Designing a minibinder against a bacterial LPS biosynthesis protein

The target is a bacterial protein involved in making lipopolysaccharide (LPS). The site is a stretch of helices and loops where aromatic and aliphatic side chains lie among arginines and lysines.

The target sequence: MADYDIRPLQLRILKILLAVDKVCKEHGLRYYIMAGTMLGAVRHKGFIPWDDDLDIGMPRADYDLLMSHSKEWLPKPYEAVCAENDPNYPLPFAKIQDADTTLIERMHLKYLGGIYLDVFPLDGVPQSNLKQRIHFARYEFYKRVLYFIYRDPYKHGKGPGSWLPLLCRRLFTTAGVQRSIRNVMTTYDFDKSSLVCDYDDGMRGIMPKAELGAPTPVSFEGETVWGVQDYDAYLTRKYGDYMVIPKQSGQRQHNFHYLDLDKPYSSQESSNSIL

The starting binder: SFLSFLEGGDEEKFDDEDNSGSGSIEETDEGIVFTLVLSTKTKKLTAVAKIDKDGNVSATVKRENKDDPDDSFTLTSDDNDPEELMFILFYGAD

Backbone model:
Amino acid sequence: MADYDIRPLQLRILKILLAVDKVCKEHGLRYYIMAGTMLGAVRHKGFIPWDDDLDIGMPRADYDLLMSHSKEWLPKPYEAVCAENDPNYPLPFAKIQDADTTLIERMHLKYLGGIYLDVFPLDGVPQSNLKQRIHFARYEFYKRVLYFIYRDPYKHGKGPGSWLPLLCRRLFTTAGVQRSIRNVMTTYDFDKSSLVCDYDDGMRGIMPKAELGAPTPVSFEGETVWGVQDYDAYLTRKYGDYMVIPKQSGQRQHNFHYLDLDKPYSSQESSNSIL
Amino acid sequence: SFLSFLEGGDEEKFDDEDNSGSGSIEETDEGIVFTLVLSTKTKKLTAVAKIDKDGNVSATVKRENKDDPDDSFTLTSDDNDPEELMFILFYGAD
């Protein structure tokens, strides 16, 4: 269980979502609450009680517009953190963070920022299962290279997990790998494809675009946001009998390393490291 | 799996019924040498990578098909992009 009160965190993340919702509506951008966030909307009318994160998906074209205009469109204290605005950012998806807070997710990554929601680009995928397997192997390859570039090579002994970071840092740059992984992820255009995905979900996250549908109004924490049109098919495929609340042993949390909702992350000394 | 071994912590070896692997790092007068050997029932992958004192990388990745020696190959850093070498290193024994 978390060492902090989850509900205040959830309510602050909700404020981020509402700011993003407003920006998307003002600029004609599509988004969808997804995964556990969509499940929470349907089963709990808001956050799943033990949930400490929030996920949205955006079709690639809308994602790109938001990230490229984020400094202009997002009101303070909200900021986008993504490869598109930070060449040293190690993930192929974005966070929208509250700069008036401090969060360290995992000690070994040491990324200093605020509390956030995740924004996943949604892309098309090929129809053939063989092409899907090859395509995702290429995606996973570059994702793994990014992981090694940021991994501390001196904390893990003498095996491959310790020397691959040294080798990857000499063979690749973060910017180069980010271009490569983006080229893989954008190979199949979202708007021209009948199958789409969030790559972070892996192959099991491939879905019919018709299931996603048009952004659909849903109630979340007493607010109206946009979700998946055929949420029942979506949630059934991801979670099975999703209306059944799991026992405490099946209730997962991140257990963030450090959280302060009242201190801007920039106030935490000059230890603001990329990772 | 081989990917778990490659991503894992401080283990220099693994060996199970049909599969084995070893990896090491050695400092020499000329720089750092990385060695990896992965073996399955049908395939053997041998990789040697070197980083010299100036930071230049040279590498050789050999994949052997035990069932069909003519389906064996070697890639070198002189003739191949780093992406090709690392891709074979990550997936080539499967």

Every structure and outcome here comes from computational prediction, with no measured affinities behind it. Each design mutates the best binder so far, which I call the template. The binder has 94 residues, and all the target residues I mention are numbered above 130.

Does Gly23Ala+Tyr91Phe weaken the interaction with the target? Yes, it is predicted to. In the starting binder, Tyr91 on the second helix rests against target Phe141 and hydrogen-bonds to Arg144 and the backbone of Ala137 and Phe141. Gly23, on the first strand, only grazes Trp163. Losing the tyrosine hydroxyl is a plausible cause, but the variant has no reliable modelled pose, and the two mutations cannot be separated.

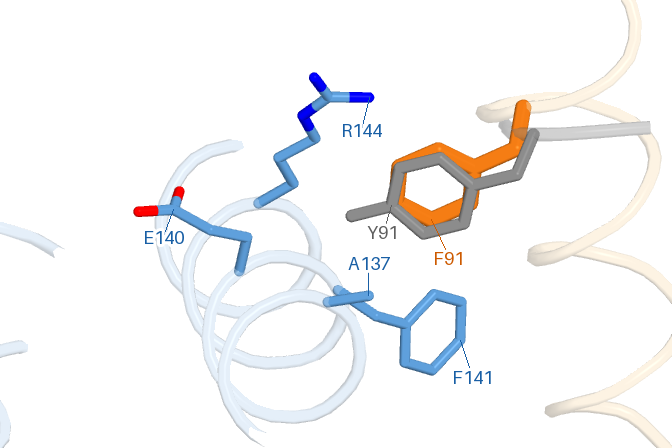
Tyr91Phe near target Ala137, Phe141 and Arg144, with the old side chain gray, the new one orange and target residues blue. Here and below, any dashes link polar atoms that lie close in one sampled model; the discussion ignores those that don't recur across predictions.

Weaker or stronger: the binder with Glu11Asp+Ala49Val+Gly55Asn? Stronger, by prediction. On the fourth strand, Asn55 packs against target Arg170 and makes a backbone hydrogen bond to it, where glycine hardly reached. Val49, on the third strand, offers Leu167 a larger nonpolar surface than alanine did, while loop position 11 stays peripheral. Elsewhere, binder Asp79 gains a salt bridge to Arg170. Positions 49 and 55 look the likelier contributors, and all three mutations enter the template.

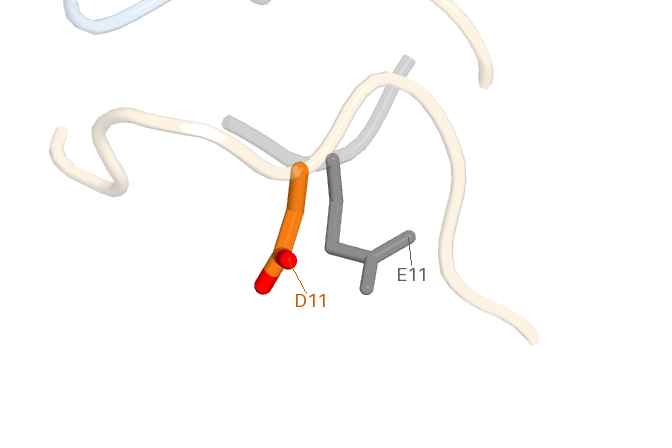
Glu11Asp, with no target residue near enough to draw.

Judge the Glu7Lys variant: does binding drop? Yes, predicted binding drops. Glu7, on the first helix, forms a salt bridge with target Arg144 and leans on Tyr147. Lysine finds no lasting partner, and its binder neighbors Leu3, Phe5 and Leu6 lose contacts too. A positive charge facing an arginine probably loosens this helix's hold.

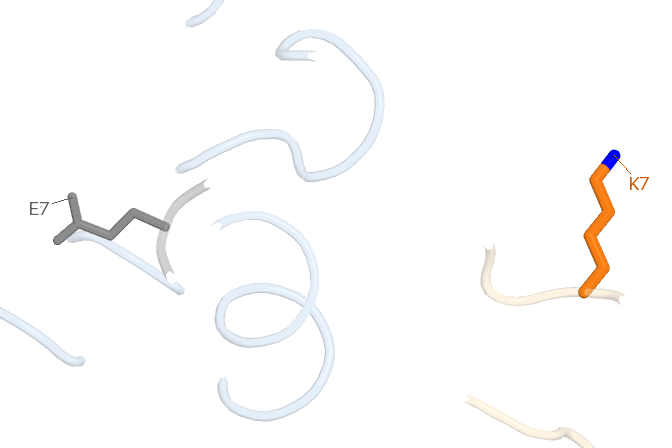
Glu7Lys, with the old binder laid onto the new pose and no target residue close enough to show.

Would the Met86Leu variant outcompete the template? No, it is predicted to lose badly. Met86 reaches from the second helix into a hydrophobic pocket lined by target Phe141, Leu167, Cys168, Leu171 and Phe172. With leucine, the binder cannot be placed with confidence. Both residues are nonpolar, so shape is the likely issue: methionine's long, flexible chain may fit where a branched one cannot.

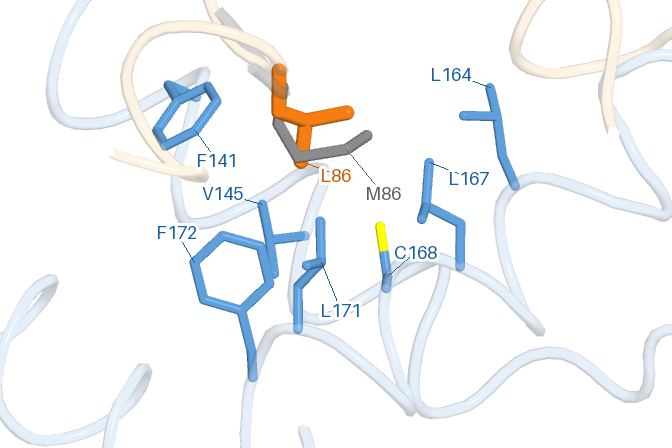
Met86Leu among target Phe141, Leu167, Cys168, Leu171 and Phe172.

Does Val57Asp damage binding? It doesn't; predicted binding is about the same. Val57, on the fourth strand, lies against target Arg170 and Leu171. Aspartate trades that packing for a salt bridge to Arg170. The arginine also gains a hydrogen bond from binder Asp52, but loses its bonds to Asn55 and Asp79. The exchanges seem to cancel, and the template keeps valine.

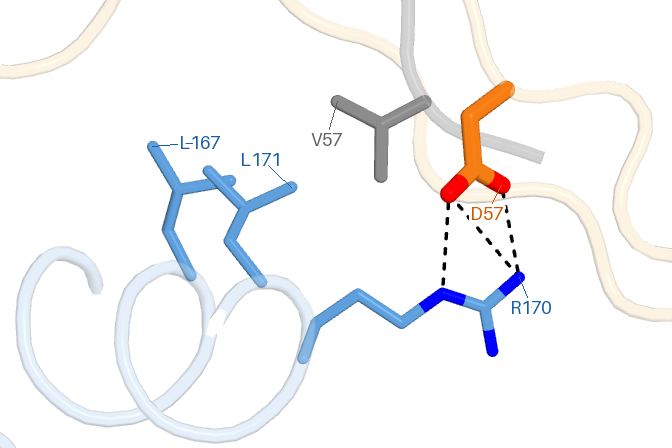
Val57Asp beside target Leu167, Arg170 and Leu171.

Should I expect Ile25Val+Phe34Leu to boost binding? No, expect a steep decline. On the first two strands, Ile25 contacts target Lys158 and Trp163, and Phe34 contacts Trp163 and Leu167. Their smaller replacements each keep only Trp163. The sheet appears to need bulk to cover this surface, though either mutation could carry most of the cost.

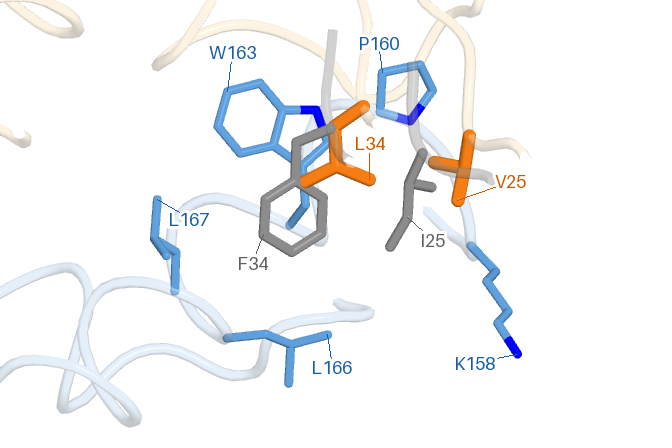
Ile25Val+Phe34Leu around target Lys158, Trp163 and Leu167.

Does Phe90Ile weaken the interaction? Yes, the modelled interaction weakens. Phe90, on the second helix, nestles among target Phe141, Arg144, Val145 and Phe148. Isoleucine no longer reaches Val145, and binder contacts with Arg170 slip as well. A broad, flat ring probably fills this aromatic patch better than a short, branched chain.

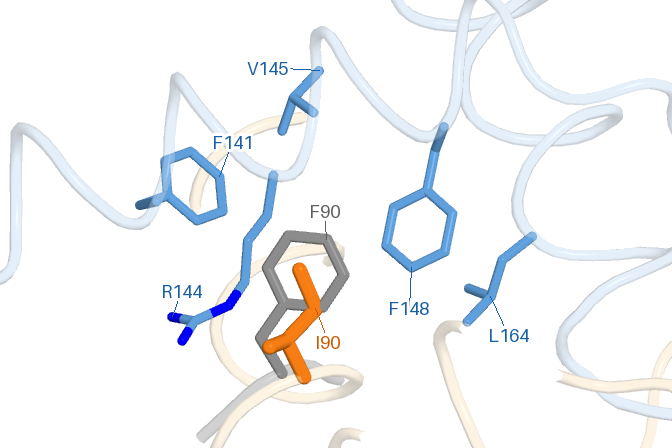
Phe90Ile facing target Phe141, Arg144, Val145 and Phe148.

Weaker or stronger: the binder with Phe34Leu+Asp79Met+Phe90Glu? Much weaker, the prediction says. No trustworthy pose emerges, so the explanation rests on the old contacts. The design removes the ring against target Trp163 and Leu167, gives up a loop's salt bridge to Arg170, and puts a charge into Phe90's largely nonpolar surroundings. Any of these could contribute.

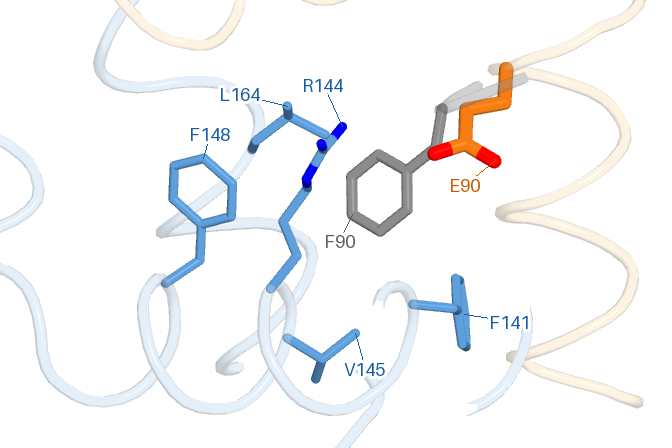
Phe90Glu with target Phe141, Arg144, Val145 and Phe148.

Judge the Ser24Thr+Met86Leu variant: does binding drop? Yes, computed binding drops sharply. Ser24, on the first strand, only skims target Lys158 and Trp163, whereas Met86 fills the pocket by Cys168. The variant's pose is uncertain. Met86Leu alone has a similar effect, so it is the likely cause, and threonine offers no rescue.

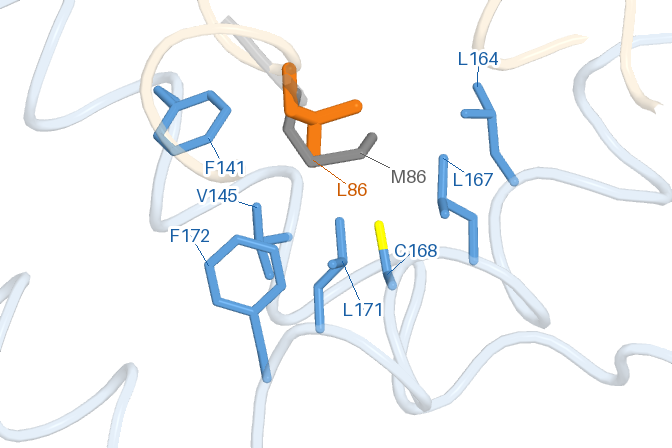
Met86Leu surrounded by target Phe141, Cys168, Leu171 and Phe172.

Would Thr35Phe+Asn56Asp+Asp79Trp outcompete the template? Plausibly not; they look evenly matched in the prediction. Where Thr35 scarcely met target Trp163, Phe35 on the second strand hydrogen-bonds to it, but through the backbone, which needs no ring. Asp56 on the fourth strand loses a marginal contact with Arg170, and Trp79 forfeits the salt bridge without finding a new partner. That bridge therefore seems dispensable. The template stays unchanged.

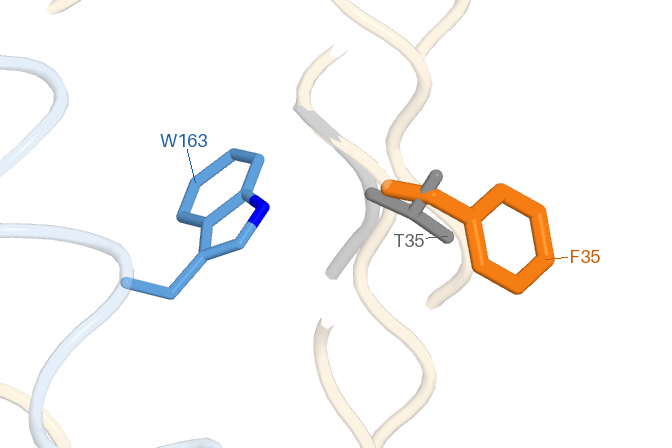
Thr35Phe next to target Trp163, with the old binder laid onto the new pose.

Does Asn55Glu+Glu83Tyr+Phe87Ile damage binding? It does; predicted binding suffers greatly. In the template, Asn55 engages target Arg170. On the second helix, Glu83 hydrogen-bonds to Tyr142 and lies against Phe141 and Phe172, while Phe87 also meets Phe141. Tyrosine may crowd this spot while isoleucine covers less of it, but without a dependable pose the blame cannot be assigned.

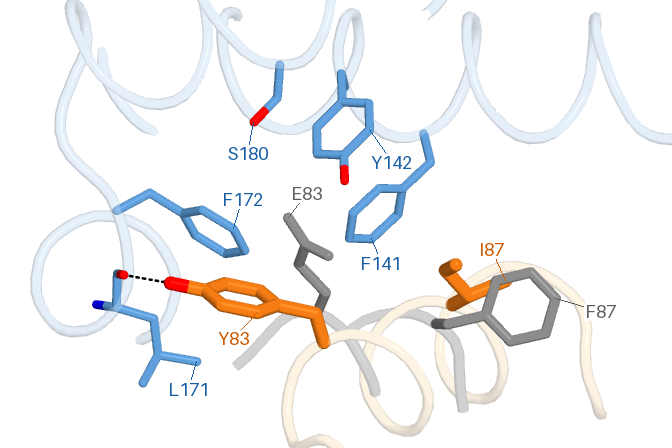
Glu83Tyr+Phe87Ile near target Phe141, Tyr142, Phe172 and Ser180.

Should I expect Asp11Glu+Gly23Trp to boost binding? Yes, a boost is predicted. Gly23 has no side chain to reach the nearby target surface. Tryptophan spreads across Lys158, Gly159, Pro160, Ser162 and Trp163, and hydrogen-bonds to the backbone of Gly159. Glu11, the starting residue restored, now rests against Gly159 too. Some contacts elsewhere fade, including binder Ile25's with Trp163. The large ring probably supplies most of the gain, although it is not tested alone. Both mutations join the template.

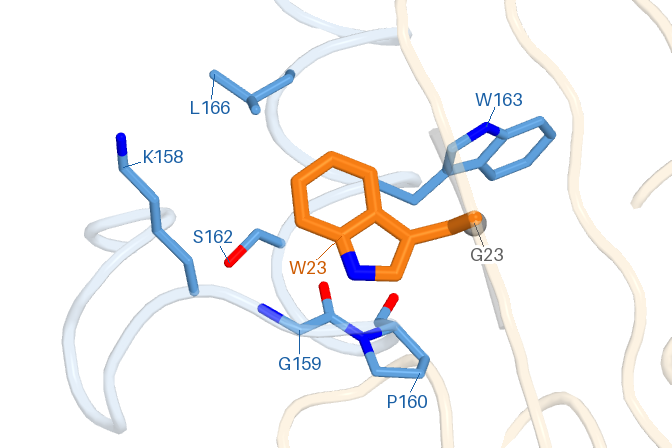
Gly23Trp with target Lys158, Gly159, Pro160, Ser162 and Trp163, the old binder laid onto the new pose.

Does Met86Phe+Phe87Arg weaken the interaction? Yes, severely, according to the prediction. Met86 here sits against target Phe141, Cys168 and Phe172, while Phe87 only brushes Phe141. The variant yields no convincing placement. A rigid ring may fit methionine's pocket poorly, and arginine brings positive charge to an already basic site, but their effects are not separated.

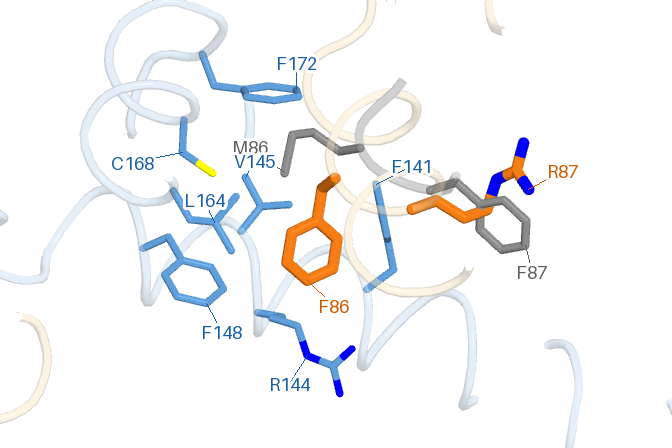
Met86Phe+Phe87Arg laid onto the earlier design's pose, near target Phe141, Cys168 and Phe172.

Weaker or stronger: the binder with Leu85Val? Stronger, as modelled. Leu85, on the second helix, presses against target Leu171, which the shorter valine hardly reaches. Elsewhere, binder Leu36 gains contact with Pro160. The binder may settle differently, but the contacts do not clearly explain the gain. The mutation is kept.

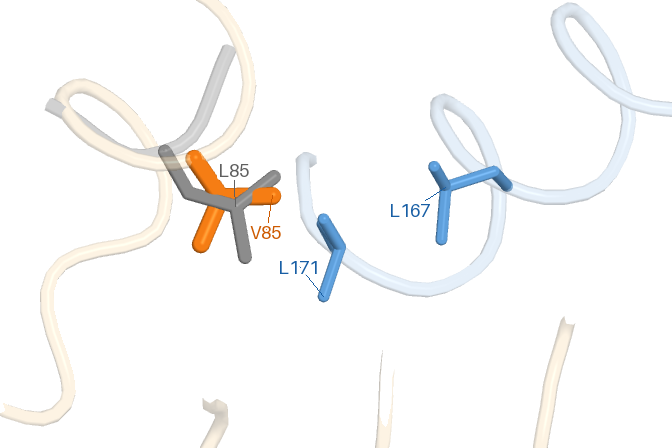
Leu85Val near target Leu167 and Leu171.

This last design is the best overall, with far better predicted binding than the start and a confidently modelled interface. It carries Gly23Trp+Ala49Val+Gly55Asn+Leu85Val, with position 11 back at glutamate.

The final binder: SFLSFLEGGDEEKFDDEDNSGSWSIEETDEGIVFTLVLSTKTKKLTAVVKIDKDNNVSATVKRENKDDPDDSFTLTSDDNDPEEVMFILFYGAD

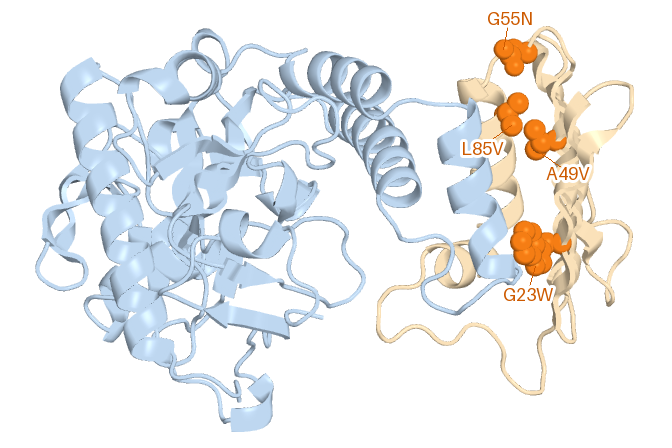
The final complex, with the target pale blue, the binder pale orange and side chains that differ from the start as orange spheres.

What does this target want? The predictions favor a closely fitted hydrophobic face. On the binder's second helix, that means flexible Met86 in the pocket by target Cys168, aromatic Phe90 against Phe141 and Phe148, and the smaller valine at position 85. On the sheet, they favor Trp23 along the target stretch from Lys158 to Trp163, supported by nonpolar Ile25, Phe34 and Val49, though that evidence comes from combined mutations.

Around this core, they favor an acid at position 7 facing target Arg144. Asn55 and Glu83 supply hydrogen bonds to Arg170 and Tyr142, while another acid beside Arg170 brings no predicted gain. The changes to avoid are replacing Met86, shrinking the main aromatic contacts and reversing the charge of Glu7.